Mutations in a minibinder designed against the sigma factor-binding protein Crl

A proline set in a loop between a glycine and a tyrosine marks one side of the site studied on Crl, a sigma factor-binding protein of Gammaproteobacteria. The site continues across neighbouring strands and loops. All structures and outcomes here came from computation, and no affinity was measured.

Target sequence: MTTDTVTHRKLVRKFTAIGPYLREAKSNESEYFFDCLAVCASAKALPEAREFWGWWLMLTTEDSQNFEFHYQLGFFDASGQWQERALPKKHEAEVARTLRDFYDKLGSCMNSLSLSIRPSPALGNNHLLSAA

Starting binder, 86 residues: MKKIDFDEFVDDPENGLYSKEVMRELLKMSDAELEEVFASMSDGQKFNLRYTLQQIMQNPAKFGFDNLKIRLDVMYEVLVELISDQ

Folding the sequences together gives this model.
């Protein structure tokens, strides 16, 4: 059975059209990496010293048709490096909102390409996106 | 042409976004001009610009940029090519 094959180049183009999330340099034919700076933690500091609460999401595939995702919420320091940190309660809703907004757009994009997406088993059953 | 001061706090102190004025100046630039400006920015300034773009592009109409989606996309593409793998 021959199915349509979606190329890496086409996926990059489609994912970039979702919004400014895809990190192409961290992505390849089997892995697509996205991140988002959702809330500034240090708005009173000069821009070079600002830090952000946000998330990253990795989309993986072994057959270019069926994709799994996993993600983490946490912290981007002033150098842009990721750190696992529990979100402050006051920012949980906004960070979750940005991730859900992206996830809805990703799902629509994948559906338009007849591609499937599901959570990685590593996320377990009680994660932010389980109840879309 | 006025020089953009990327260290100026001209936004709401609670959110850290670059001002609409700064973003409008950047949106007027050609791709070549954007590359030159971005190459001169510190990593932190570029990171804050990425933050600002991510907020605007989620809802351009909220920020008054709904008719500039193509230019926003171009600016983002130019910016991420200059950001390291951070």
């Amino acid at each position: 059975m021959t199915t349509d094959t979606v190329t890496h180049r086409k996926l990059v183009r489609k994912f970039t059209a979702i919004g400014p999330y895809l990190r192409e340099a961290k992505s390849n034919e089997s892995e697509y990496f996205f991140d988002c700076l959702a809330v500034c933690a240090s708005a009173k500091a000069l821009p070079e010293a600002r830090e952000f609460w946000g998330w990253w999401l990795m989309l993986t595939t072994e057959d270019s048709q069926n994709f799994e995702f996993h993600y983490q919420l946490g912290f981007f320091d002033a150098s842009g490096q990721w750190q696992e940190r529990a979100l402050p309660k006051k920012h949980e809703a906004e960070v979750a909102r940005t991730l859900r907004d992206f996830y809805d757009k990703l799902g629509s994009c994948m559906n338009s390409l007849s591609l499937s997406i599901r959570p990685s088993p590593a996320l377990g059953n009680n994660h932010l996106l389980s109840a879309a | 042409m006025k020089k953009i001061d990327f260290d100026e706090f001209v936004d709401d102190p609670e959110n850290g976004l670059y001002s609409k004025e700064v973003m409008r100046e950047l949106l007027k630039m050609s791709d070549a001009e954007l590359e030159e400006v971005f190459a001169s920015m510190s990593d932190g300034q570029k990171f804050n610009l990425r933050y600002t773009l991510q907020q605007i592009m989620q809802n351009p109409a909220k920020f008054g940029f709904d008719n500039l989606k193509i230019r926003l996309d171009v600016m983002y593409e130019v910016l991420v090519e200059l950001i390291s793998d951070q």

The starting binder approached mainly through helix 3. Its Phe47 and Tyr51 lay against the target's strands, its Gln54 and Gln55 hydrogen-bonded to strand backbone, and its Met57 and Tyr76 met target Pro20. Each step applied mutations to the incumbent, the best design up to that point, and was judged against it.

In step 1, with Q45L, the predicted hold of the binder on the target was essentially unchanged. Binder Gln45, in helix 3, had only grazed target Pro47 and Glu48, whereas leucine packed against both. A nonpolar side chain suits a proline ring, but the added contact brought no evident benefit, and the starting design remained the incumbent.

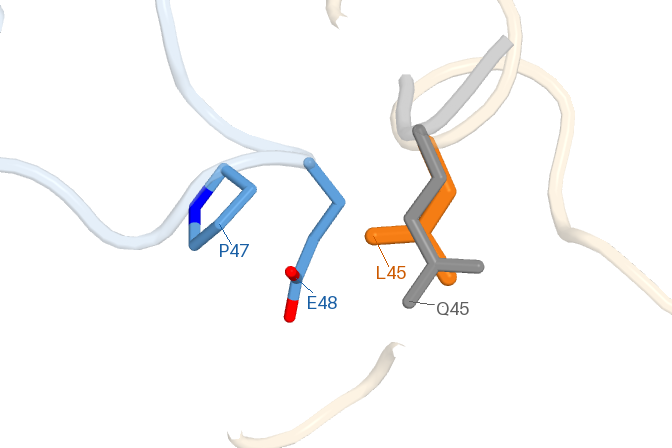
Q45L beside target Pro47 and Glu48, with the old side chain in gray, the new one in orange and target residues in blue. Here and below, any dashes link polar atoms that lie close in one sampled model; a bond that most other predictions lack is treated as absent in the text.

Step 2 tested the D11Q variant, and the computed verdict was detrimental. Neither aspartate nor glutamine at this binder loop position made a lasting contact with the target, so the interface did not explain the loss. Asp11 was retained.

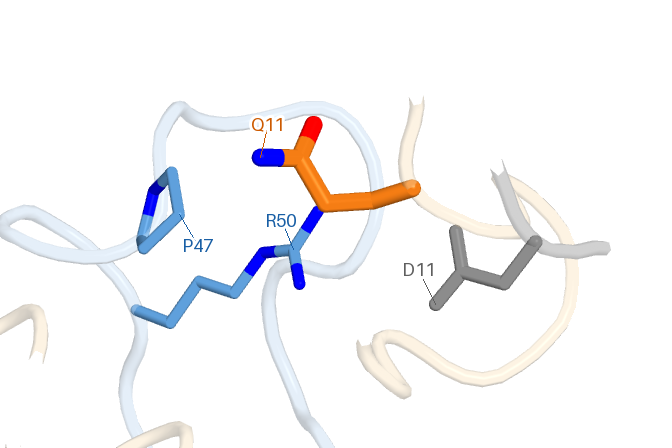
D11Q with target Pro47 and Arg50.

According to the structural model, L53P decreased binding in step 3. Both residues made only marginal contact with target Pro20. Proline lacks the backbone NH needed for helical hydrogen bonding, so it probably disturbed helix 3, which carried much of the interface. The mutation was discarded.

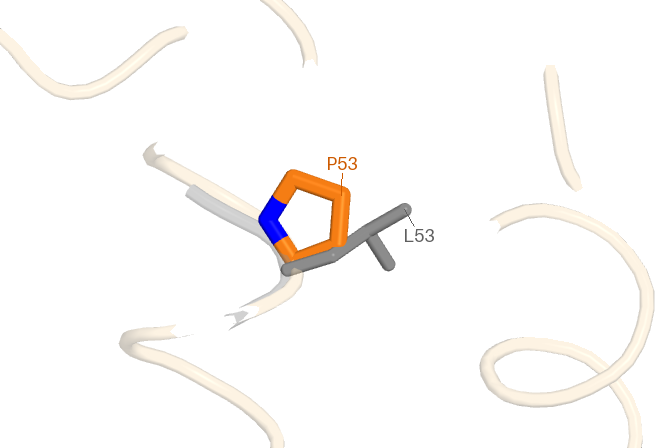
L53P, with no target residue near enough to be drawn.

Introduced in step 4, N48D compromised the predicted affinity. Binder Asn48, in helix 3, had packed against target Pro47 and Arg50 and hydrogen-bonded to the arginine. Aspartate formed a salt bridge there and also reached target Phe52, while binder Phe47 lost contact with target Leu37 and Phe52. The cost of stripping water from a charge beside nonpolar rings may have outweighed the ion pair. Asn48 stayed.

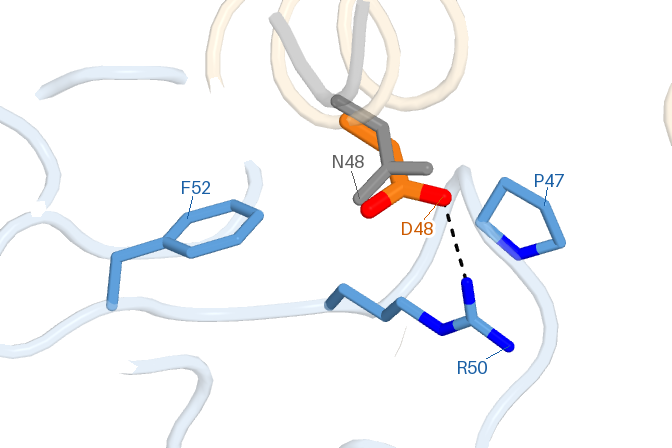
N48D among target Pro47, Arg50 and Phe52.

Once F9Q/G44K/R50E was in the sequence, in step 5, expected affinity was far lower. The variant could not be placed reliably on the target. In the incumbent, binder Phe9 had rested on target Pro47 and Arg50, binder Gly44 had skirted target Pro47, Glu48 and Ala78, and binder Arg50 had paired with target Asp35. Lost aromatic packing, crowding at the glycine and an acid facing Asp35 were all plausible causes, but could not be separated. The set was rejected.

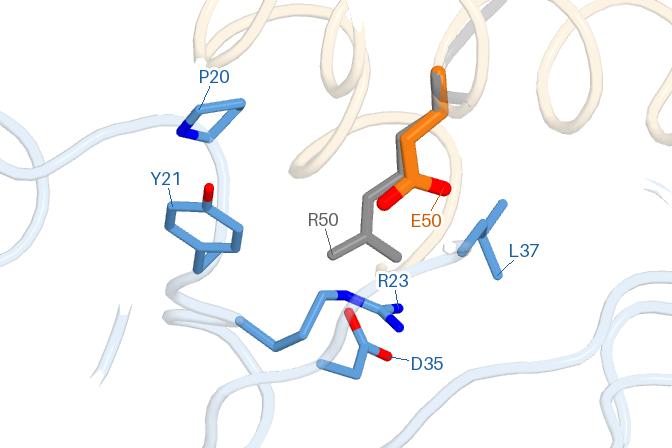
R50E overlaid on the earlier pose, with target Pro20, Tyr21, Arg23, Asp35 and Leu37.

With R50M/Y51K/Q86H, in step 6, the modelled hold loosened greatly, and again no dependable pose emerged. The mutations removed the salt bridge from binder Arg50 to target Asp35 and put lysine where binder Tyr51 had covered target Leu37, Val39, Cys40 and Phe52. The terminal Gln86 had hardly engaged the target. A charge on that nonpolar patch was a likely liability, though it was not tested alone. The incumbent stood.

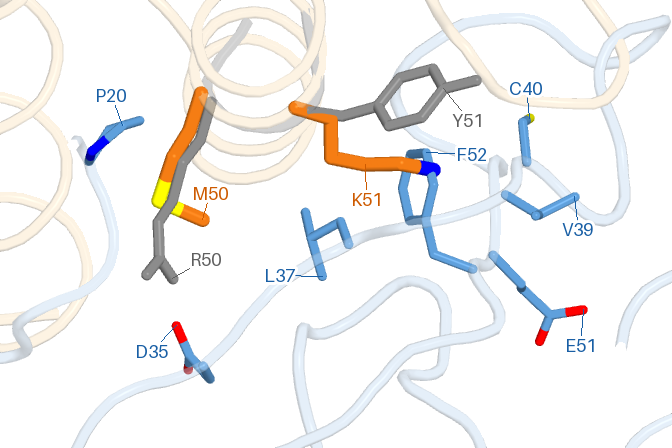
Y51K and R50M overlaid on the earlier pose, with target Asp35, Leu37, Val39, Cys40 and Phe52.

The M57K variant of step 7 drew an inconsequential predicted verdict. At this helix 3 position, methionine had packed against target Pro20, and lysine lay against Gly19 instead. Binder Arg50 gained hydrogen bonds to the backbone of target Pro20 and Tyr21, while binder Tyr18 and Asn48 lost their packing on target Pro47. Gains and losses apparently balanced, and Met57 was kept.

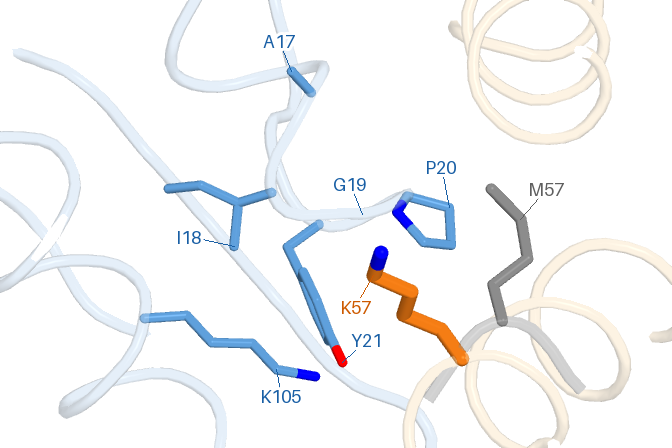
M57K near target Gly19, Pro20 and Tyr21.

In step 8, the model indicated that V80D increased binding. Binder Val80, in helix 4, had made no persistent target contact. Aspartate packed against target Arg23, formed a salt bridge with it and hydrogen-bonded to the backbone of Glu24. A short carboxylate suits a loop offering both a positive side chain and backbone NH groups, and it probably gave helix 4 an additional anchor. This variant became the incumbent.

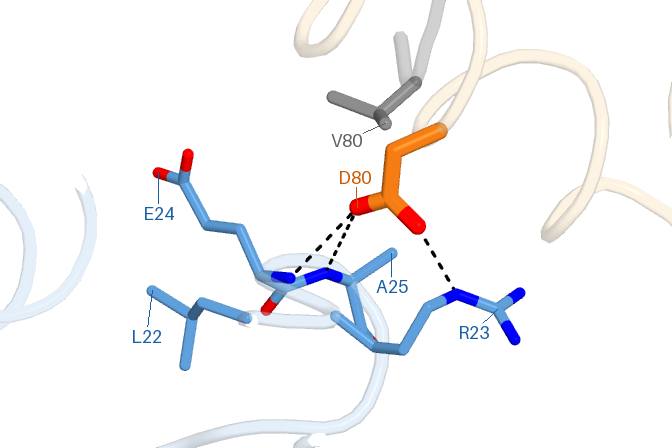
V80D beside target Leu22, Arg23, Glu24 and Ala25.

Placed in a binder loop in step 9, N15V reduced the computed affinity. Asparagine and valine alike only brushed target Cys40 and Ala43, although binder Gln55 lost its hydrogen bond to the backbone of target Leu37. The contacts offered little explanation; a branched valine may have fitted the loop's conformation poorly. Asn15 was retained.

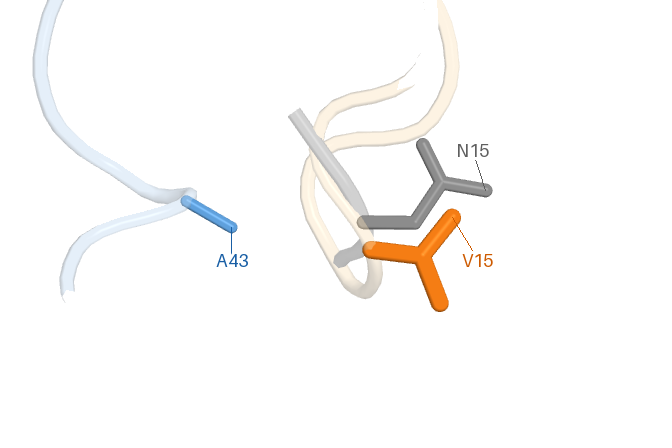
N15V near target Ala43.

Once M57R was present, in step 10, affinity was predicted to be lower. Arginine preserved the methionine's packing on target Pro20, extended it to Gly19 and hydrogen-bonded to the backbone of Ala17. Elsewhere, binder Arg50 and Gln55 both lost contacts with target Leu37. The new local contacts may have come at the expense of how helix 3 sat on the strand, and the mutation was not adopted.

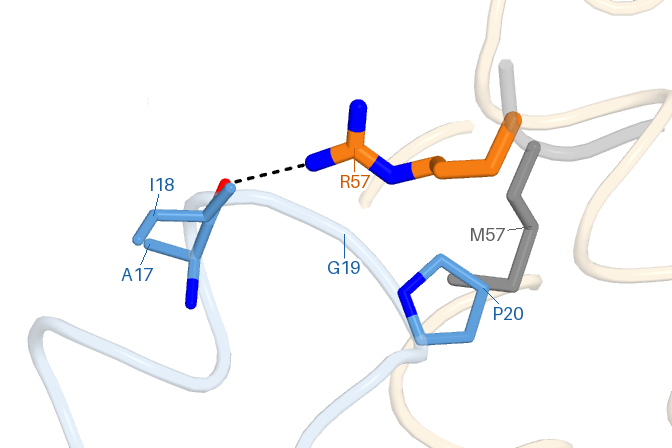
M57R with target Ala17, Ile18, Gly19 and Pro20.

With D80N, in step 11, the predicted hold loosened. Asparagine scarcely reached target Arg23, losing the aspartate's salt bridge and its hydrogen bond to the Glu24 backbone. Hydrogen bonds from binder Tyr76 to the target Leu22 backbone and from binder Ser84 to Arg23 also disappeared. Because the two side chains are almost the same size, the result pointed to the negative charge as the useful feature. Asp80 stayed.

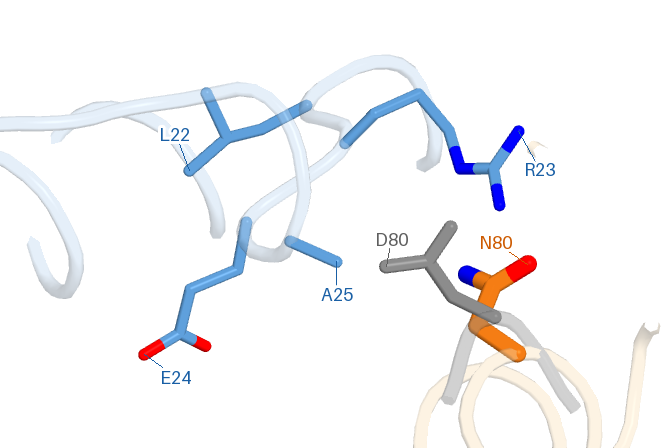
D80N beside target Leu22, Arg23, Glu24 and Ala25.

Step 12 examined Q55F/Q58I/I83W, and the computed verdict was strongly detrimental. Binder Gln55 had hydrogen-bonded to the backbone of target Leu37 and Ala38; phenylalanine cannot do so and found no stable contact. Binder Ile58 and Trp83, like the residues they replaced, touched the target only lightly, and binder Tyr51 lost target Val39. Nonpolar bulk seemed a poor substitute for amides facing strand backbone, but no single mutation could be blamed. None was kept.

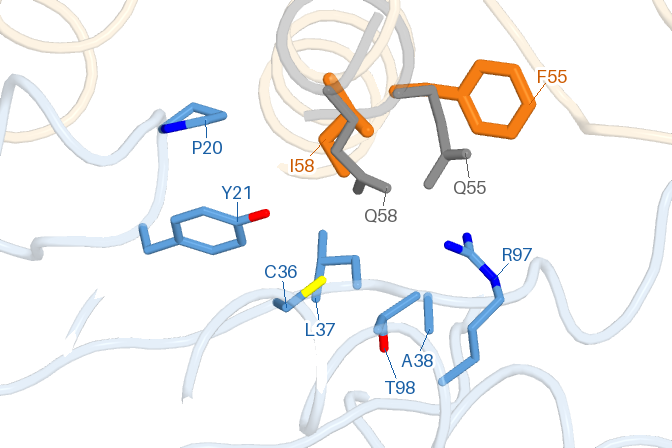
Q58I and Q55F with target Pro20, Tyr21, Cys36, Leu37 and Ala38.

According to the model, Y51L sharply decreased binding in step 13. Binder Tyr51 had spanned target Leu37, Val39, Cys40 and Phe52, and with leucine no credible pose remained. This single mutation suggested that hydrophobicity was not enough, and that the patch called for the reach and flat face of an aromatic ring. Tyr51 was retained.

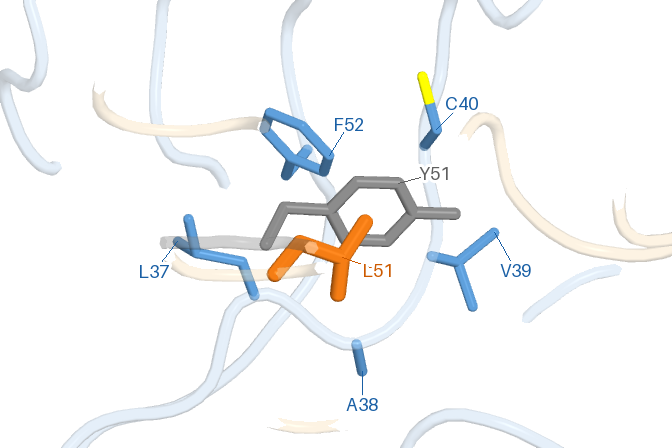
Y51L with target Leu37, Ala38, Val39, Cys40 and Phe52.

Introduced together in step 14, Q45L/N48T/R50L improved the predicted affinity. Binder Leu45 packed against target Pro47 and Glu48, where glutamine had engaged only Glu48. Binder Thr48 gave up the asparagine's contact with target Phe52, kept that with Pro47 and added a hydrogen bond to the Pro47 backbone. Binder Leu50 still packed against target Leu37, shedding both the salt bridge to Asp35 and the like-charge approach to Arg23.

Relieving that repulsion may have compensated for the lost ion pair. Q45L had been neutral alone in the starting design and the other two were never isolated, so the credit belonged to the set, which was carried forward as the incumbent.

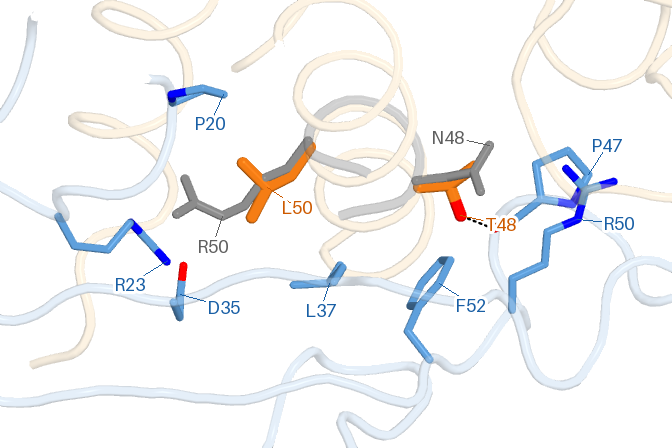
R50L and N48T with target Arg23, Asp35, Leu37, Pro47, Arg50 and Phe52.

Once F47M/M57R/E77Q was in the sequence, in step 15, expected affinity was much lower. Binder Phe47 had lain against target Gly80, whereas methionine merely grazed Phe52. Binder Arg57 lacked the methionine's contact with target Pro20, and position 77 made no steady contact before or after. The pose shifted, and binder Gly16 and Tyr18 lost their contacts with target Arg50 and Pro47, respectively. Removal of a ring that had helped seat helix 3 was a plausible but unproven cause. The set was discarded.

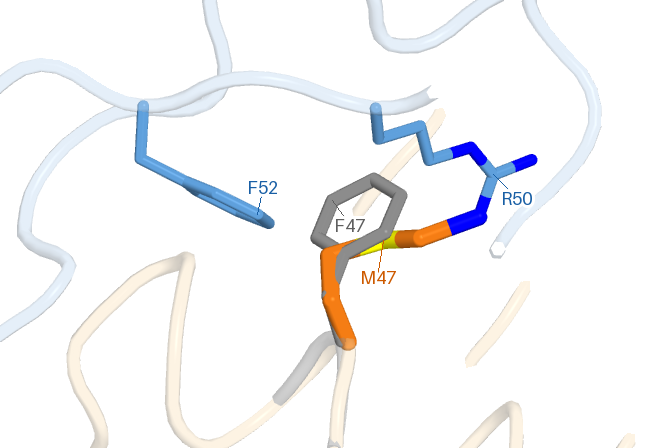
F47M with target Arg50 and Phe52, the old binder overlaid on the new pose.

With P13D, in step 16, the modelled hold was about the same. The binder's loop proline had been at the fringe of target Ala43 and Lys44, and aspartate formed no lasting contact, even with the lysine. Binder Gln55 regained its hydrogen bond to the target Leu37 backbone without apparent benefit. The incumbent was unchanged.

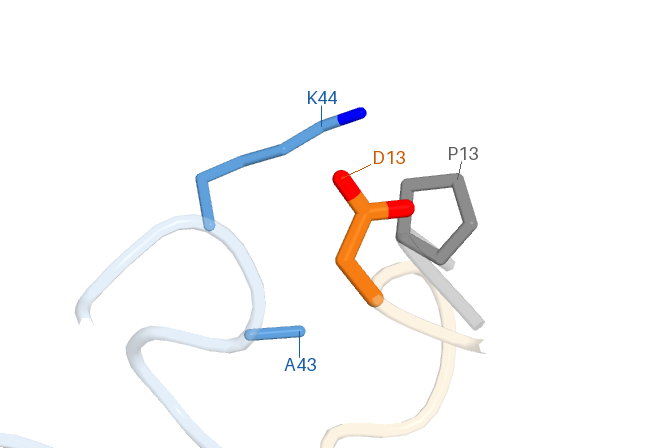
P13D near target Ala43 and Lys44.

Step 17 returned to M57R alone, and the predicted verdict was beneficial. Arginine packed against target Pro20 as methionine had. Binder Gly44 gained a backbone-to-backbone hydrogen bond with target Ala78, binder Gln54 moved from target Pro20 to Tyr21, and binder Tyr51 lost target Val39. The reversal from step 10 implied a dependence on the intervening Q45L/N48T/R50L. Perhaps a positive charge was easier to accommodate once binder Arg50, two turns away, was gone, although the contacts did not establish this. The variant became the incumbent.

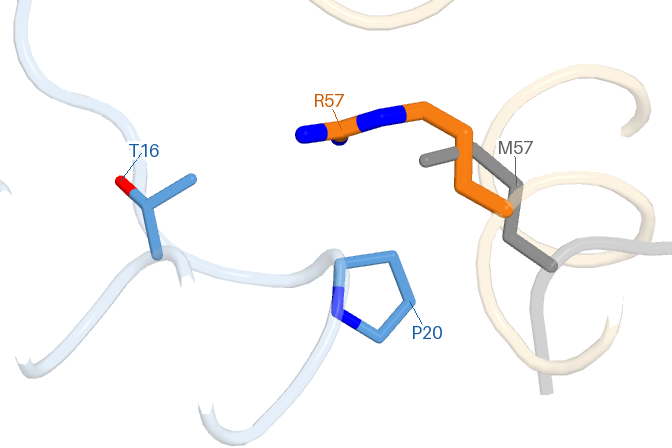
M57R with target Thr16 and Pro20.

That design was the best overall. It carried Q45L/N48T/R50L/M57R/V80D, had a confidently modelled interface and was predicted to bind far better than the start.

Final binder: MKKIDFDEFVDDPENGLYSKEVMRELLKMSDAELEEVFASMSDGLKFTLLYTLQQIRQNPAKFGFDNLKIRLDVMYEVLDELISDQ

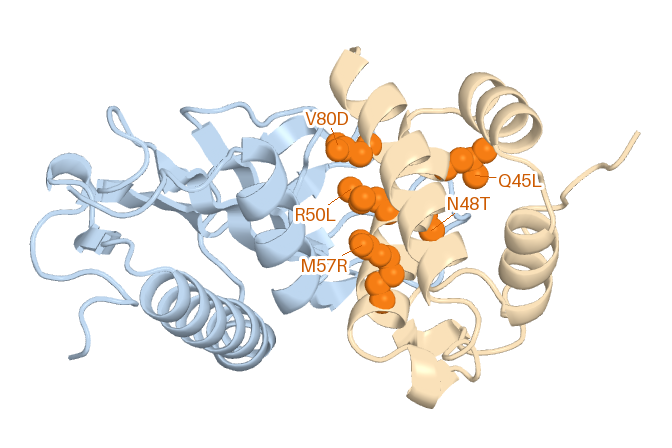
The final complex, with the target in pale blue, the binder in pale orange and side chains that differ from the start as orange spheres.

The predictions favored an unbroken helix 3 with tyrosine at binder position 51, covering target Leu37, Cys40 and Phe52, and an acid at binder position 80, paired with target Arg23 and the adjoining backbone. Binder Gln54 hydrogen-bonded to the backbone of target Asp35 and Leu37, and binder Tyr76 to that of Pro20, though neither was mutated. Less directly, the results supported keeping Phe47 and the glutamines at 55 and 58.

Uncharged residues at binder positions 45, 48 and 50 were favored as a group, with leucine and threonine against target Pro47 and leucine against target Leu37. Arginine at binder position 57, against target Pro20, helped only with that group in place. The predictions disfavored a proline within helix 3, leucine at 51, aspartate at 48 despite its salt bridge, and loss of the charge at 80. They also argued for leaving binder Asp11 and Asn15 alone, although these made little or no contact with the target.